Reshaping a nanobody against a RimJ/RimL family acetyltransferase

The starting design is a 124-residue nanobody that brings all three of its binding loops against a RimJ/RimL family protein N-acetyltransferase from Motilibacter peucedani. Every structure and outcome here comes from computation, with no affinity measured. Residues are numbered sequentially along each chain, not by an antibody scheme.

Target sequence: MGPVPAIPPTTLRTDRLLLRAFTSDDEDAVLAACEDAEIQRWTTVPSPYRRAHARAFVRELVPSWWAEGSAAVFAVERRGELAACVGLHRRRPDPAVAEIGFWCAPGHRGRGVVTEAVAEVAAWGFDQLGLARLEWYAEVGNLASRRVADKLGFAPEGVARGLIAHRGVRVDVWCAALLAGELVRPGPPSD

Starting nanobody: DVQLVESGGGLVQPGGSLRLSCAYSGSSSSLFSMDWYRQAPGKERELVAGINSFAAFPADSTNYADSVKGRFTISRDSAKNTVYLQMNSLKPEDTAVYYCNAKDWRGGKIYQYWGQGTQVTVSS

Predicted starting complex, target first:
Amino acid sequence: MGPVPAIPPTTLRTDRLLLRAFTSDDEDAVLAACEDAEIQRWTTVPSPYRRAHARAFVRELVPSWWAEGSAAVFAVERRGELAACVGLHRRRPDPAVAEIGFWCAPGHRGRGVVTEAVAEVAAWGFDQLGLARLEWYAEVGNLASRRVADKLGFAPEGVARGLIAHRGVRVDVWCAALLAGELVRPGPPSD
Amino acid sequence: DVQLVESGGGLVQPGGSLRLSCAYSGSSSSLFSMDWYRQAPGKERELVAGINSFAAFPADSTNYADSVKGRFTISRDSAKNTVYLQMNSLKPEDTAVYYCNAKDWRGGKIYQYWGQGTQVTVSS
């Protein structure tokens, strides 16, 4: 198997967000976020979440994904705090297809942070990584994630019934995708 | 087409260990989940352990049936296209045919694949 194209180290910015590489300094914030009940409920992070998981995430997993070109995972910083995580994970065998994944830290929810960050990462993926297709998946019932996908123009492609087991229960998964040129950007904030 | 080949079954004494392997092939496949099921004589096939690929956080998320938590560990070696089930502290109740299962999402449909199974027997 040949390597996928490299992903150059990248920092992205919006007016209020810095999207940067994770560092070992993020370990405490990642641990605190991933212990959250909503993140545990709706994402596939380890449960129970332990410090060793956060350490491996920031020191080993994310850096190796960037280096391999298999995923670009951003720490989303707002006013000096880790507010969210947004990642693009390439699909095999076609690296022009990627899956978007994200979570929002509890203290930063309800402020449009994830939608703004995902829009920026998606645009970058289409423009700089040459993505043709960006996929979104969520367990049926994850309404917060669905609102993000809807706001950004992801087009529904169906429900994959019983697709995966999550925490011992077989679950249905919403499926949607975004093609190059279809991204809907949120309007600027009102005065 | 995805093909699945299980191996590693056998006869073991109570308290012993076995490692099952599921090698998968099918160069066009992008698999969303790989699971181990088991079926004892006269019983329904039951989920034992699963490993999923989601982008939200670590590519490998795992889940287990209550009856095997703490004793069994599922893992993946993507370089070898293989999923493992490490089974420790085996009990006579773990005796069953163990099946590897994979699911793929293509063209709006779920495609499901099963191996032929490997026998695990826990007996003194």

CDR1 lies beside the target's Arg91 and Arg92, and its Asp35 pairs with the target's Arg170. CDR2 reaches from target Ile164 across to Val45 and Trp103, while CDR3 covers the target stretch from Val159 to Leu163. Each mutant is compared with the reference, the best design so far. Swaps always refer to the nanobody.

Once the N52V swap in CDR2 is made, binding is expected to decrease relative to the reference. Asn52 rests on the target's Ile164 and hydrogen-bonds to the backbone of Ala165. The mutant cannot be placed reliably on the target. Valine could suit a hydrophobic neighbor, but its side chain cannot form that hydrogen bond, which may be the cost.

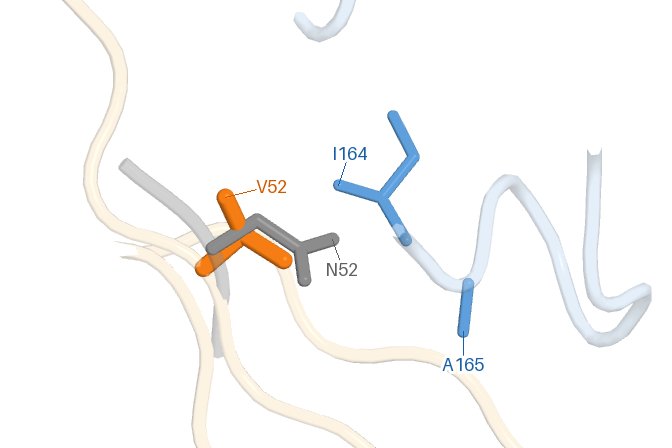
N52V beside target Ile164 and Ala165, with the old side chain gray, the new one orange and target residues blue. Each close-up shows one of several predicted models, with close polar atoms joined by dashes; the text follows the consensus of the predictions, so the two can differ.

With F32V in CDR1, predicted binding drops. Phe32 lies against the target's Arg91, Tyr137 and Leu163, and the model finds no convincing arrangement for its replacement. Valine keeps the hydrophobic character but is probably too short to reach this patch.

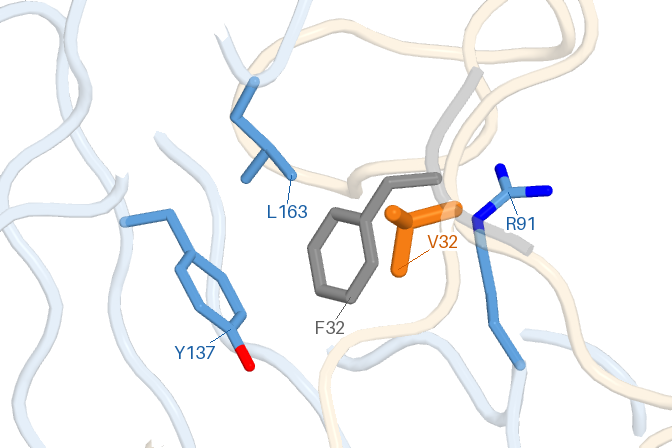
F32V with target Arg91, Tyr137 and Leu163.

The K103E swap in CDR3 seems to hurt predicted binding. Lys103 leans on the target's Leu163 and sits near the like charge of Arg170, so reversing its charge looks attractive. Yet the mutant's position becomes uncertain. Lysine's long hydrocarbon stem may matter more than the repulsion, or glutamate may crowd the negative charge of the nanobody's Asp35.

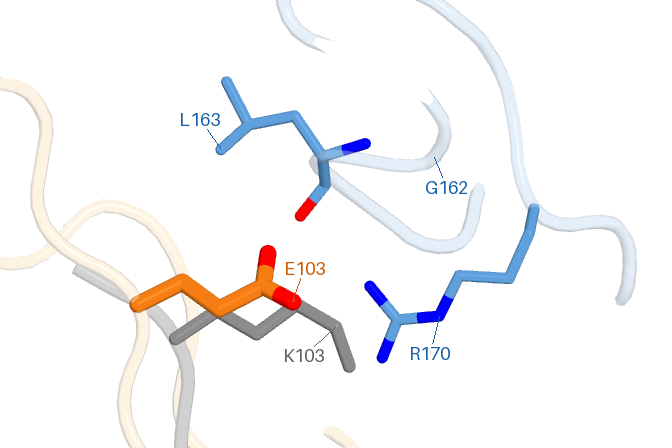
K103E with target Gly162, Leu163 and Arg170.

Given S28D in CDR1, binding is expected to increase. Serine and aspartate both merely graze the target's Pro93, so the contacts do not explain the gain. A negative charge may suit the neighborhood of target Arg91 and Arg92. This mutant becomes the reference.

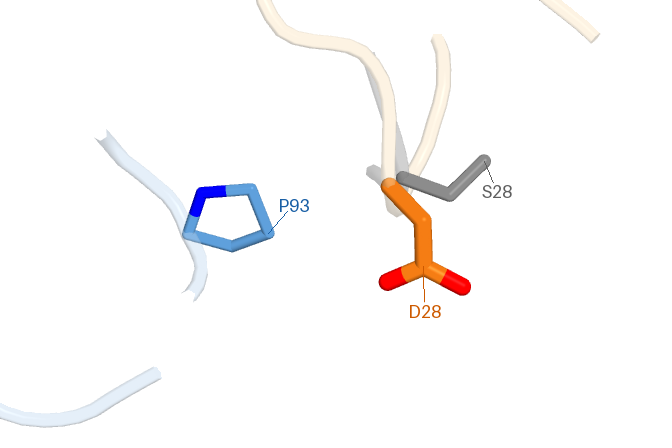
S28D beside target Pro93.

When F32L and S33R are combined in CDR1, modelled binding falls sharply. In the reference, Phe32 covers its patch around target Tyr137, and Ser33 hydrogen-bonds to the backbone of target Leu163. No dependable complex emerges for the mutant. Arginine may be too bulky for a position so near the target's main chain, but the effects of the two swaps cannot be separated.

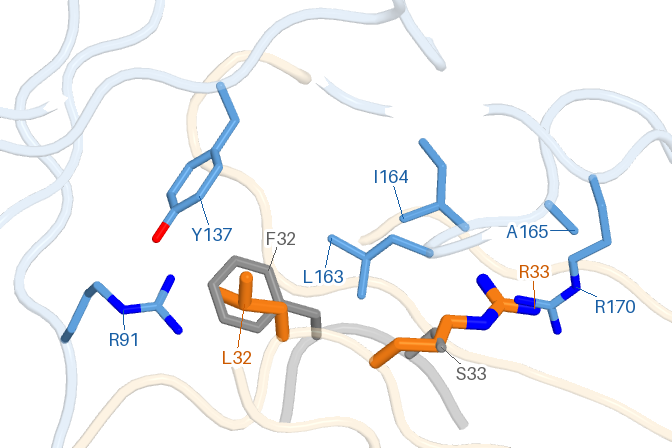
F32L and S33R with target Arg91, Tyr137, Leu163, Ile164, Ala165 and Arg170.

The pairing of S33H with G108A in CDR3 appears to hurt in the prediction. Histidine replaces the small hydroxyl that bonds to target Leu163, while alanine replaces a glycine that only brushes target Glu157. The mutant has no well-defined placement. Crowding at position 33 is plausible, although alanine could also restrict the CDR3 loop.

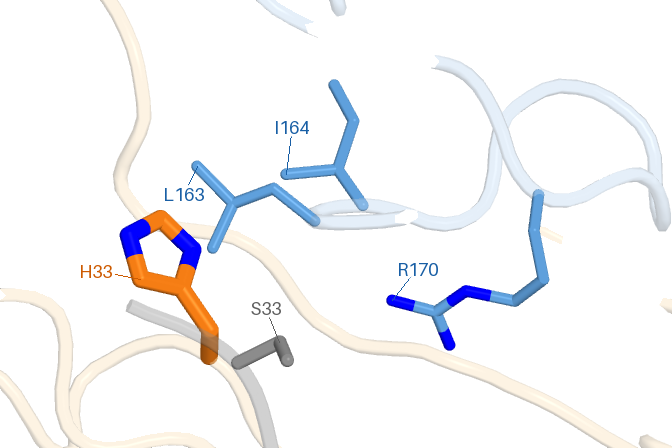
S33H with target Leu163, Ile164 and Arg170.

With D35E in CDR1 and W105Y in CDR3, binding is expected to stay about level with the reference. Glu35 preserves the salt bridge to target Arg170. Tyr105 keeps tryptophan's contacts with target Ala160 and Cys175, trades Gly158 and Val159 for Tyr137, and hydrogen-bonds through its backbone to Arg92. The nanobody's Asp104 also gains a salt bridge to Arg92, while Ser33 loses its bond to Leu163. Gains and losses seem to cancel, and neither swap is kept.

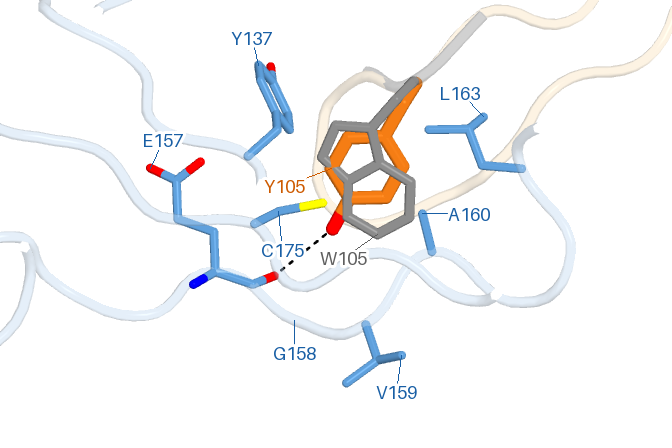
W105Y with target Tyr137, Glu157, Gly158, Val159, Ala160, Leu163 and Cys175.

Given F32L, F57L and G108F, one swap in each loop, predicted binding drops steeply. In the reference, the nanobody's Phe57 sits against target Cys85, Gly101, Phe102 and Trp103 and shares a backbone hydrogen bond with Val45. The mutant shrinks both this side chain and Phe32, adds a ring where Gly108 skims target Glu157, and cannot be positioned with confidence. Any of the three could be responsible.

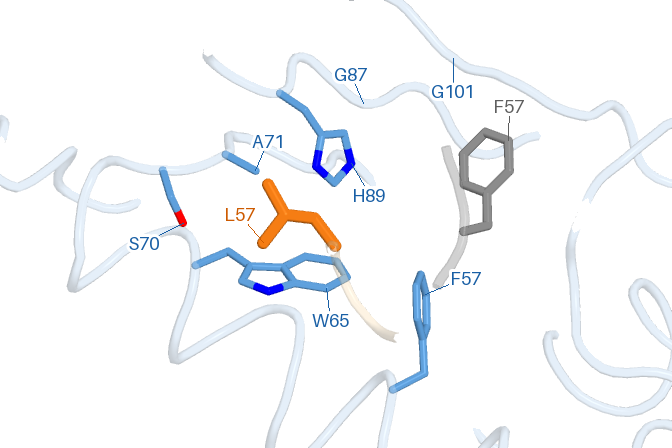
F57L, with the mutant laid onto the earlier design's pose, among target Phe57, Trp65, Ser70, Ala71, Gly87, His89 and Gly101.

Together, F32Y and N52G seem to weaken modelled binding. Tyrosine adds a hydroxyl to the ring that meets target Arg91, Tyr137 and Leu163, and glycine removes the side chain that meets Ile164 and Ala165. How the mutant sits is unresolved. The result agrees with N52V in suggesting a role for the asparagine, though the tyrosine may contribute.

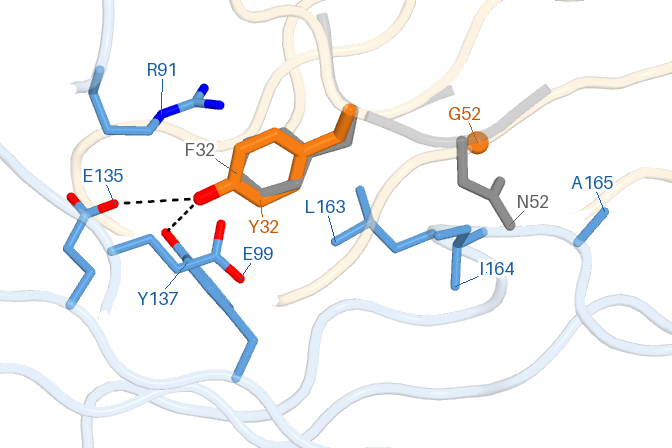
F32Y and N52G with target Arg91, Glu99, Glu135, Tyr137, Leu163, Ile164 and Ala165.

Once F54L in CDR2 and G108R in CDR3 are introduced, binding is expected to increase. In the reference, Phe54 contacts target Tyr137, Ile164 and Val173, and leucine retains the first two. Arg108 settles against target Glu157, which glycine hardly reached. Their opposite charges could help, although no salt bridge appears and neither swap is tested alone. Both enter the reference.

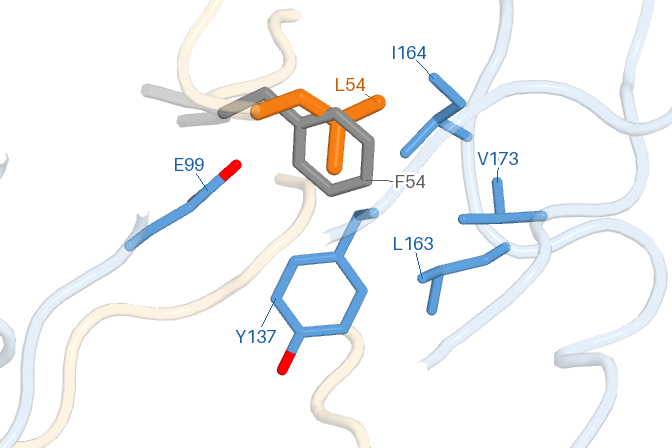
F54L with target Glu99, Tyr137, Leu163, Ile164 and Val173.

With D28V and S29W in CDR1, computed binding stays roughly level. Val28 gives up aspartate's light touch on target Pro93. Trp29 lies against target Met1, Arg92 and Pro93, in a region serine only skirted, while the nanobody's Phe57 loses contact with target Val73. The added surface may simply offset these losses and the missing charge. The reference is unchanged.

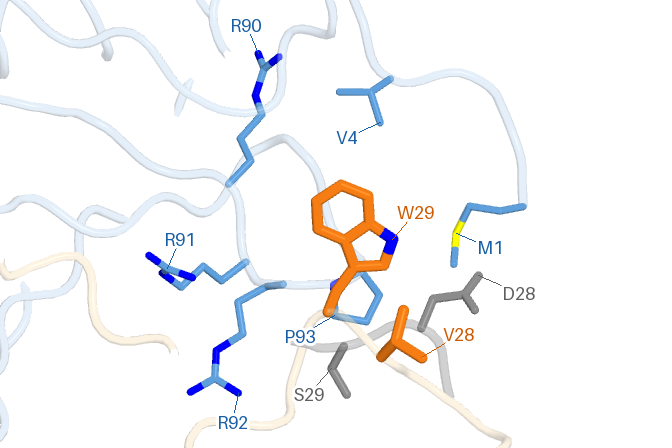
S29W and D28V with target Met1, Val4, Arg90, Arg91, Arg92 and Pro93.

The D35G swap seems to hurt greatly in the prediction. It removes the salt bridge to target Arg170, and the model no longer settles on a trustworthy complex. Since the mutant carrying glutamate here kept the bridge and held level, the acidic group is probably what matters, though glycine may also loosen the nanobody's backbone.

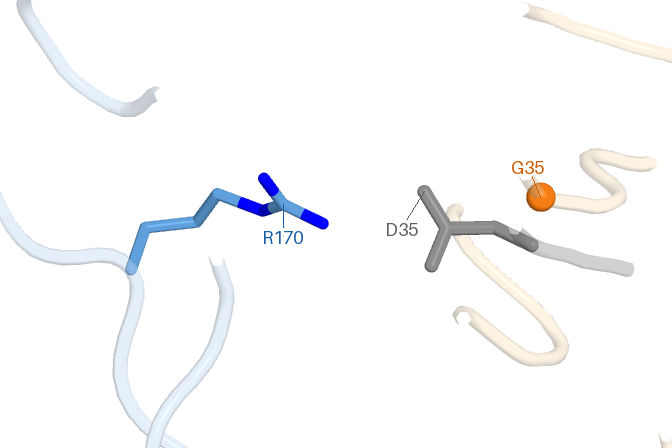
D35G beside target Arg170.

For F57W combined with R108K, binding is expected to remain near that of the reference. The nanobody's Phe57 now occupies a pocket formed by target Phe57, Val73, Cys85, His89, Phe102 and Trp103. Tryptophan, perhaps too large for it, instead rests on target Thr44 and hydrogen-bonds to it. Lys108 meets target Glu157 as arginine did. Elsewhere, Ala55 gains a backbone bond to target His89, while Phe32 and Pro58 part from target Arg91 and Pro46, respectively. The rearrangement is not carried forward.

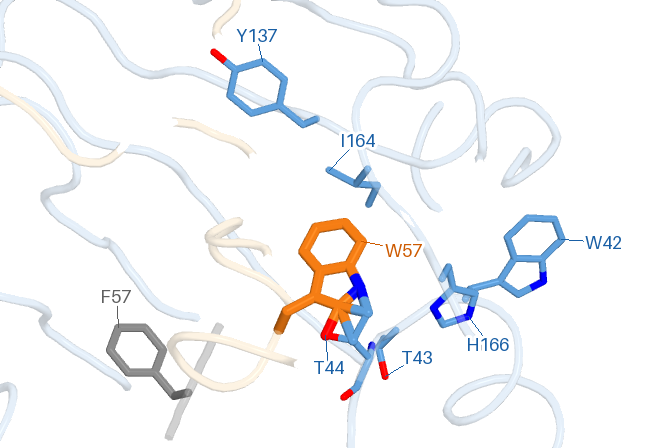
F57W, with the old binder laid onto the new pose, among target Trp42, Thr43, Thr44, Tyr137, Ile164 and His166.

Given S30D and F32K in CDR1, predicted binding rises. Asp30 exchanges serine's hydrogen bonds with target Arg91 and Arg92 for a salt bridge to Arg92. Lys32 leaves Arg91 but still lies on Tyr137 and Leu163, presumably through its long stem, so a ring is not essential in this combination. The nanobody's Ser33 and Leu54 pick up target Ile164 and Val173, respectively, and framework Ser61 bonds to the backbone of target Thr44. The credit belongs to the pair, which joins the reference.

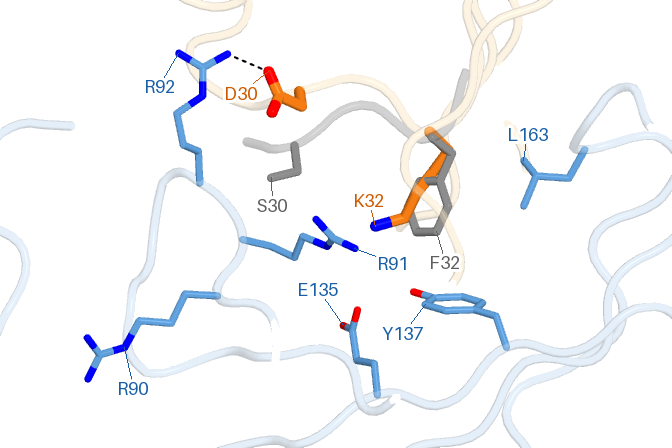
F32K and S30D with target Arg90, Arg91, Arg92, Glu135, Tyr137 and Leu163.

The combination of S33M and F57N appears to do substantial harm to predicted binding. Ser33 had bonded to target Leu163 and touched Ile164, while the nanobody's Phe57 filled the pocket by target Cys85 and Trp103. No credible placement is found for the mutant. Methionine may crowd the first site, and a polar amide may suit the largely hydrophobic second site poorly.

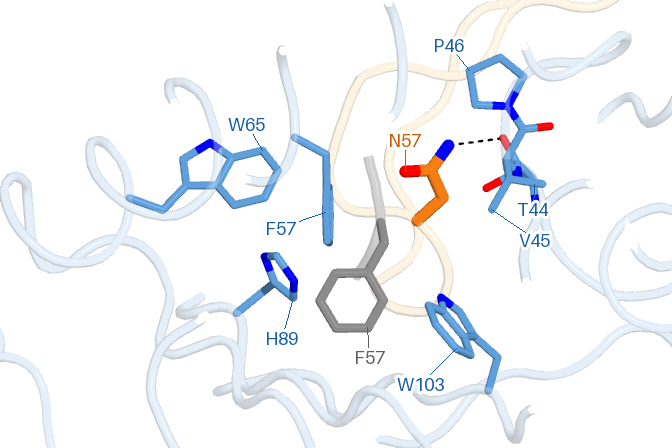
F57N with target Thr44, Val45, Pro46, Phe57, Trp65, His89 and Trp103.

Once S29D, F57P and P58F are made together, binding is expected to increase relative to the reference. Pro57 keeps target Cys85, Gly101 and Trp103, adds Phe102, and hydrogen-bonds through its backbone to His89. Where Pro58 touched target Val45 and Pro46, Phe58 spreads across Cys34, Thr43, Val45, Phe57 and Trp103. Moving the ring one place along thus seems to cover more hydrophobic surface.

In CDR1, Asp29 turns serine's glancing contact into a backbone hydrogen bond to target Arg92, and Asp28 now forms a salt bridge with that arginine. Ala56 gains contact with target Glu99. Against this, Leu54 leaves target Val173, and Ala55 and Ser61 lose their hydrogen bonds to target Glu99 and Thr44. All three swaps are kept, their separate contributions unknown.

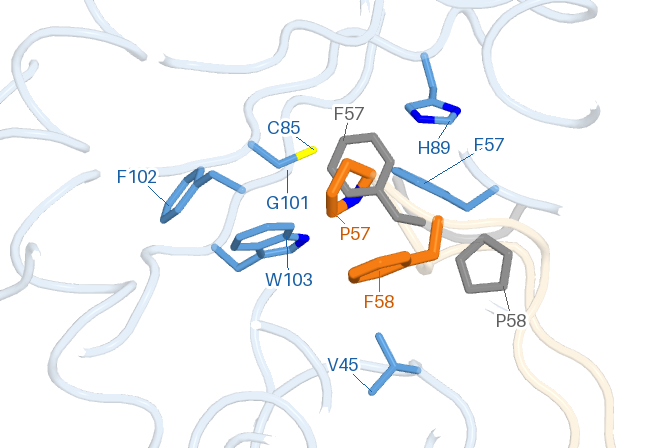
F57P and P58F with target Val45, Phe57, Cys85, His89, Gly101, Phe102 and Trp103.

This mutant is the best design overall, carrying S28D, S29D, S30D, F32K, F54L, F57P, P58F and G108R. Its interface is modelled with confidence, and its predicted binding is far better than that of the starting design.

Final nanobody: DVQLVESGGGLVQPGGSLRLSCAYSGSDDDLKSMDWYRQAPGKERELVAGINSLAAPFADSTNYADSVKGRFTISRDSAKNTVYLQMNSLKPEDTAVYYCNAKDWRGRKIYQYWGQGTQVTVSS

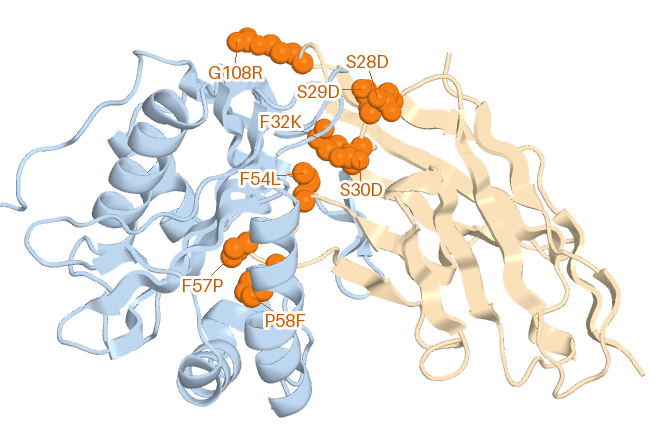
The whole final complex, with the target pale blue, the nanobody pale orange and side chains that differ from the start as orange spheres.

The predictions favor a nanobody with acidic residues at positions 28 to 30, facing the target's Arg92, and an acid at 35 to pair with Arg170. They favor hydrophobic cover for the pocket around target Trp103, best supplied here by Pro57 with Phe58. Along the target's Leu163 to Ala165, they favor small Ser33, polar Asn52 and long Lys103. Position 32 appears to need enough reach for target Tyr137 and Leu163, as phenylalanine or, alongside Asp30, lysine provides. Leucine serves at 54, an aromatic ring at 105 covers target Ala160 and Cys175, and a long basic side chain at 108 suits target Glu157.

The clearest swaps to avoid, each predicted to hurt alone, are glycine at 35, valine at 32 or 52, and glutamate at 103. Larger residues at 33, leucine at 32, and leucine or asparagine at 57 also look unfavorable, though that evidence comes only from combined swaps.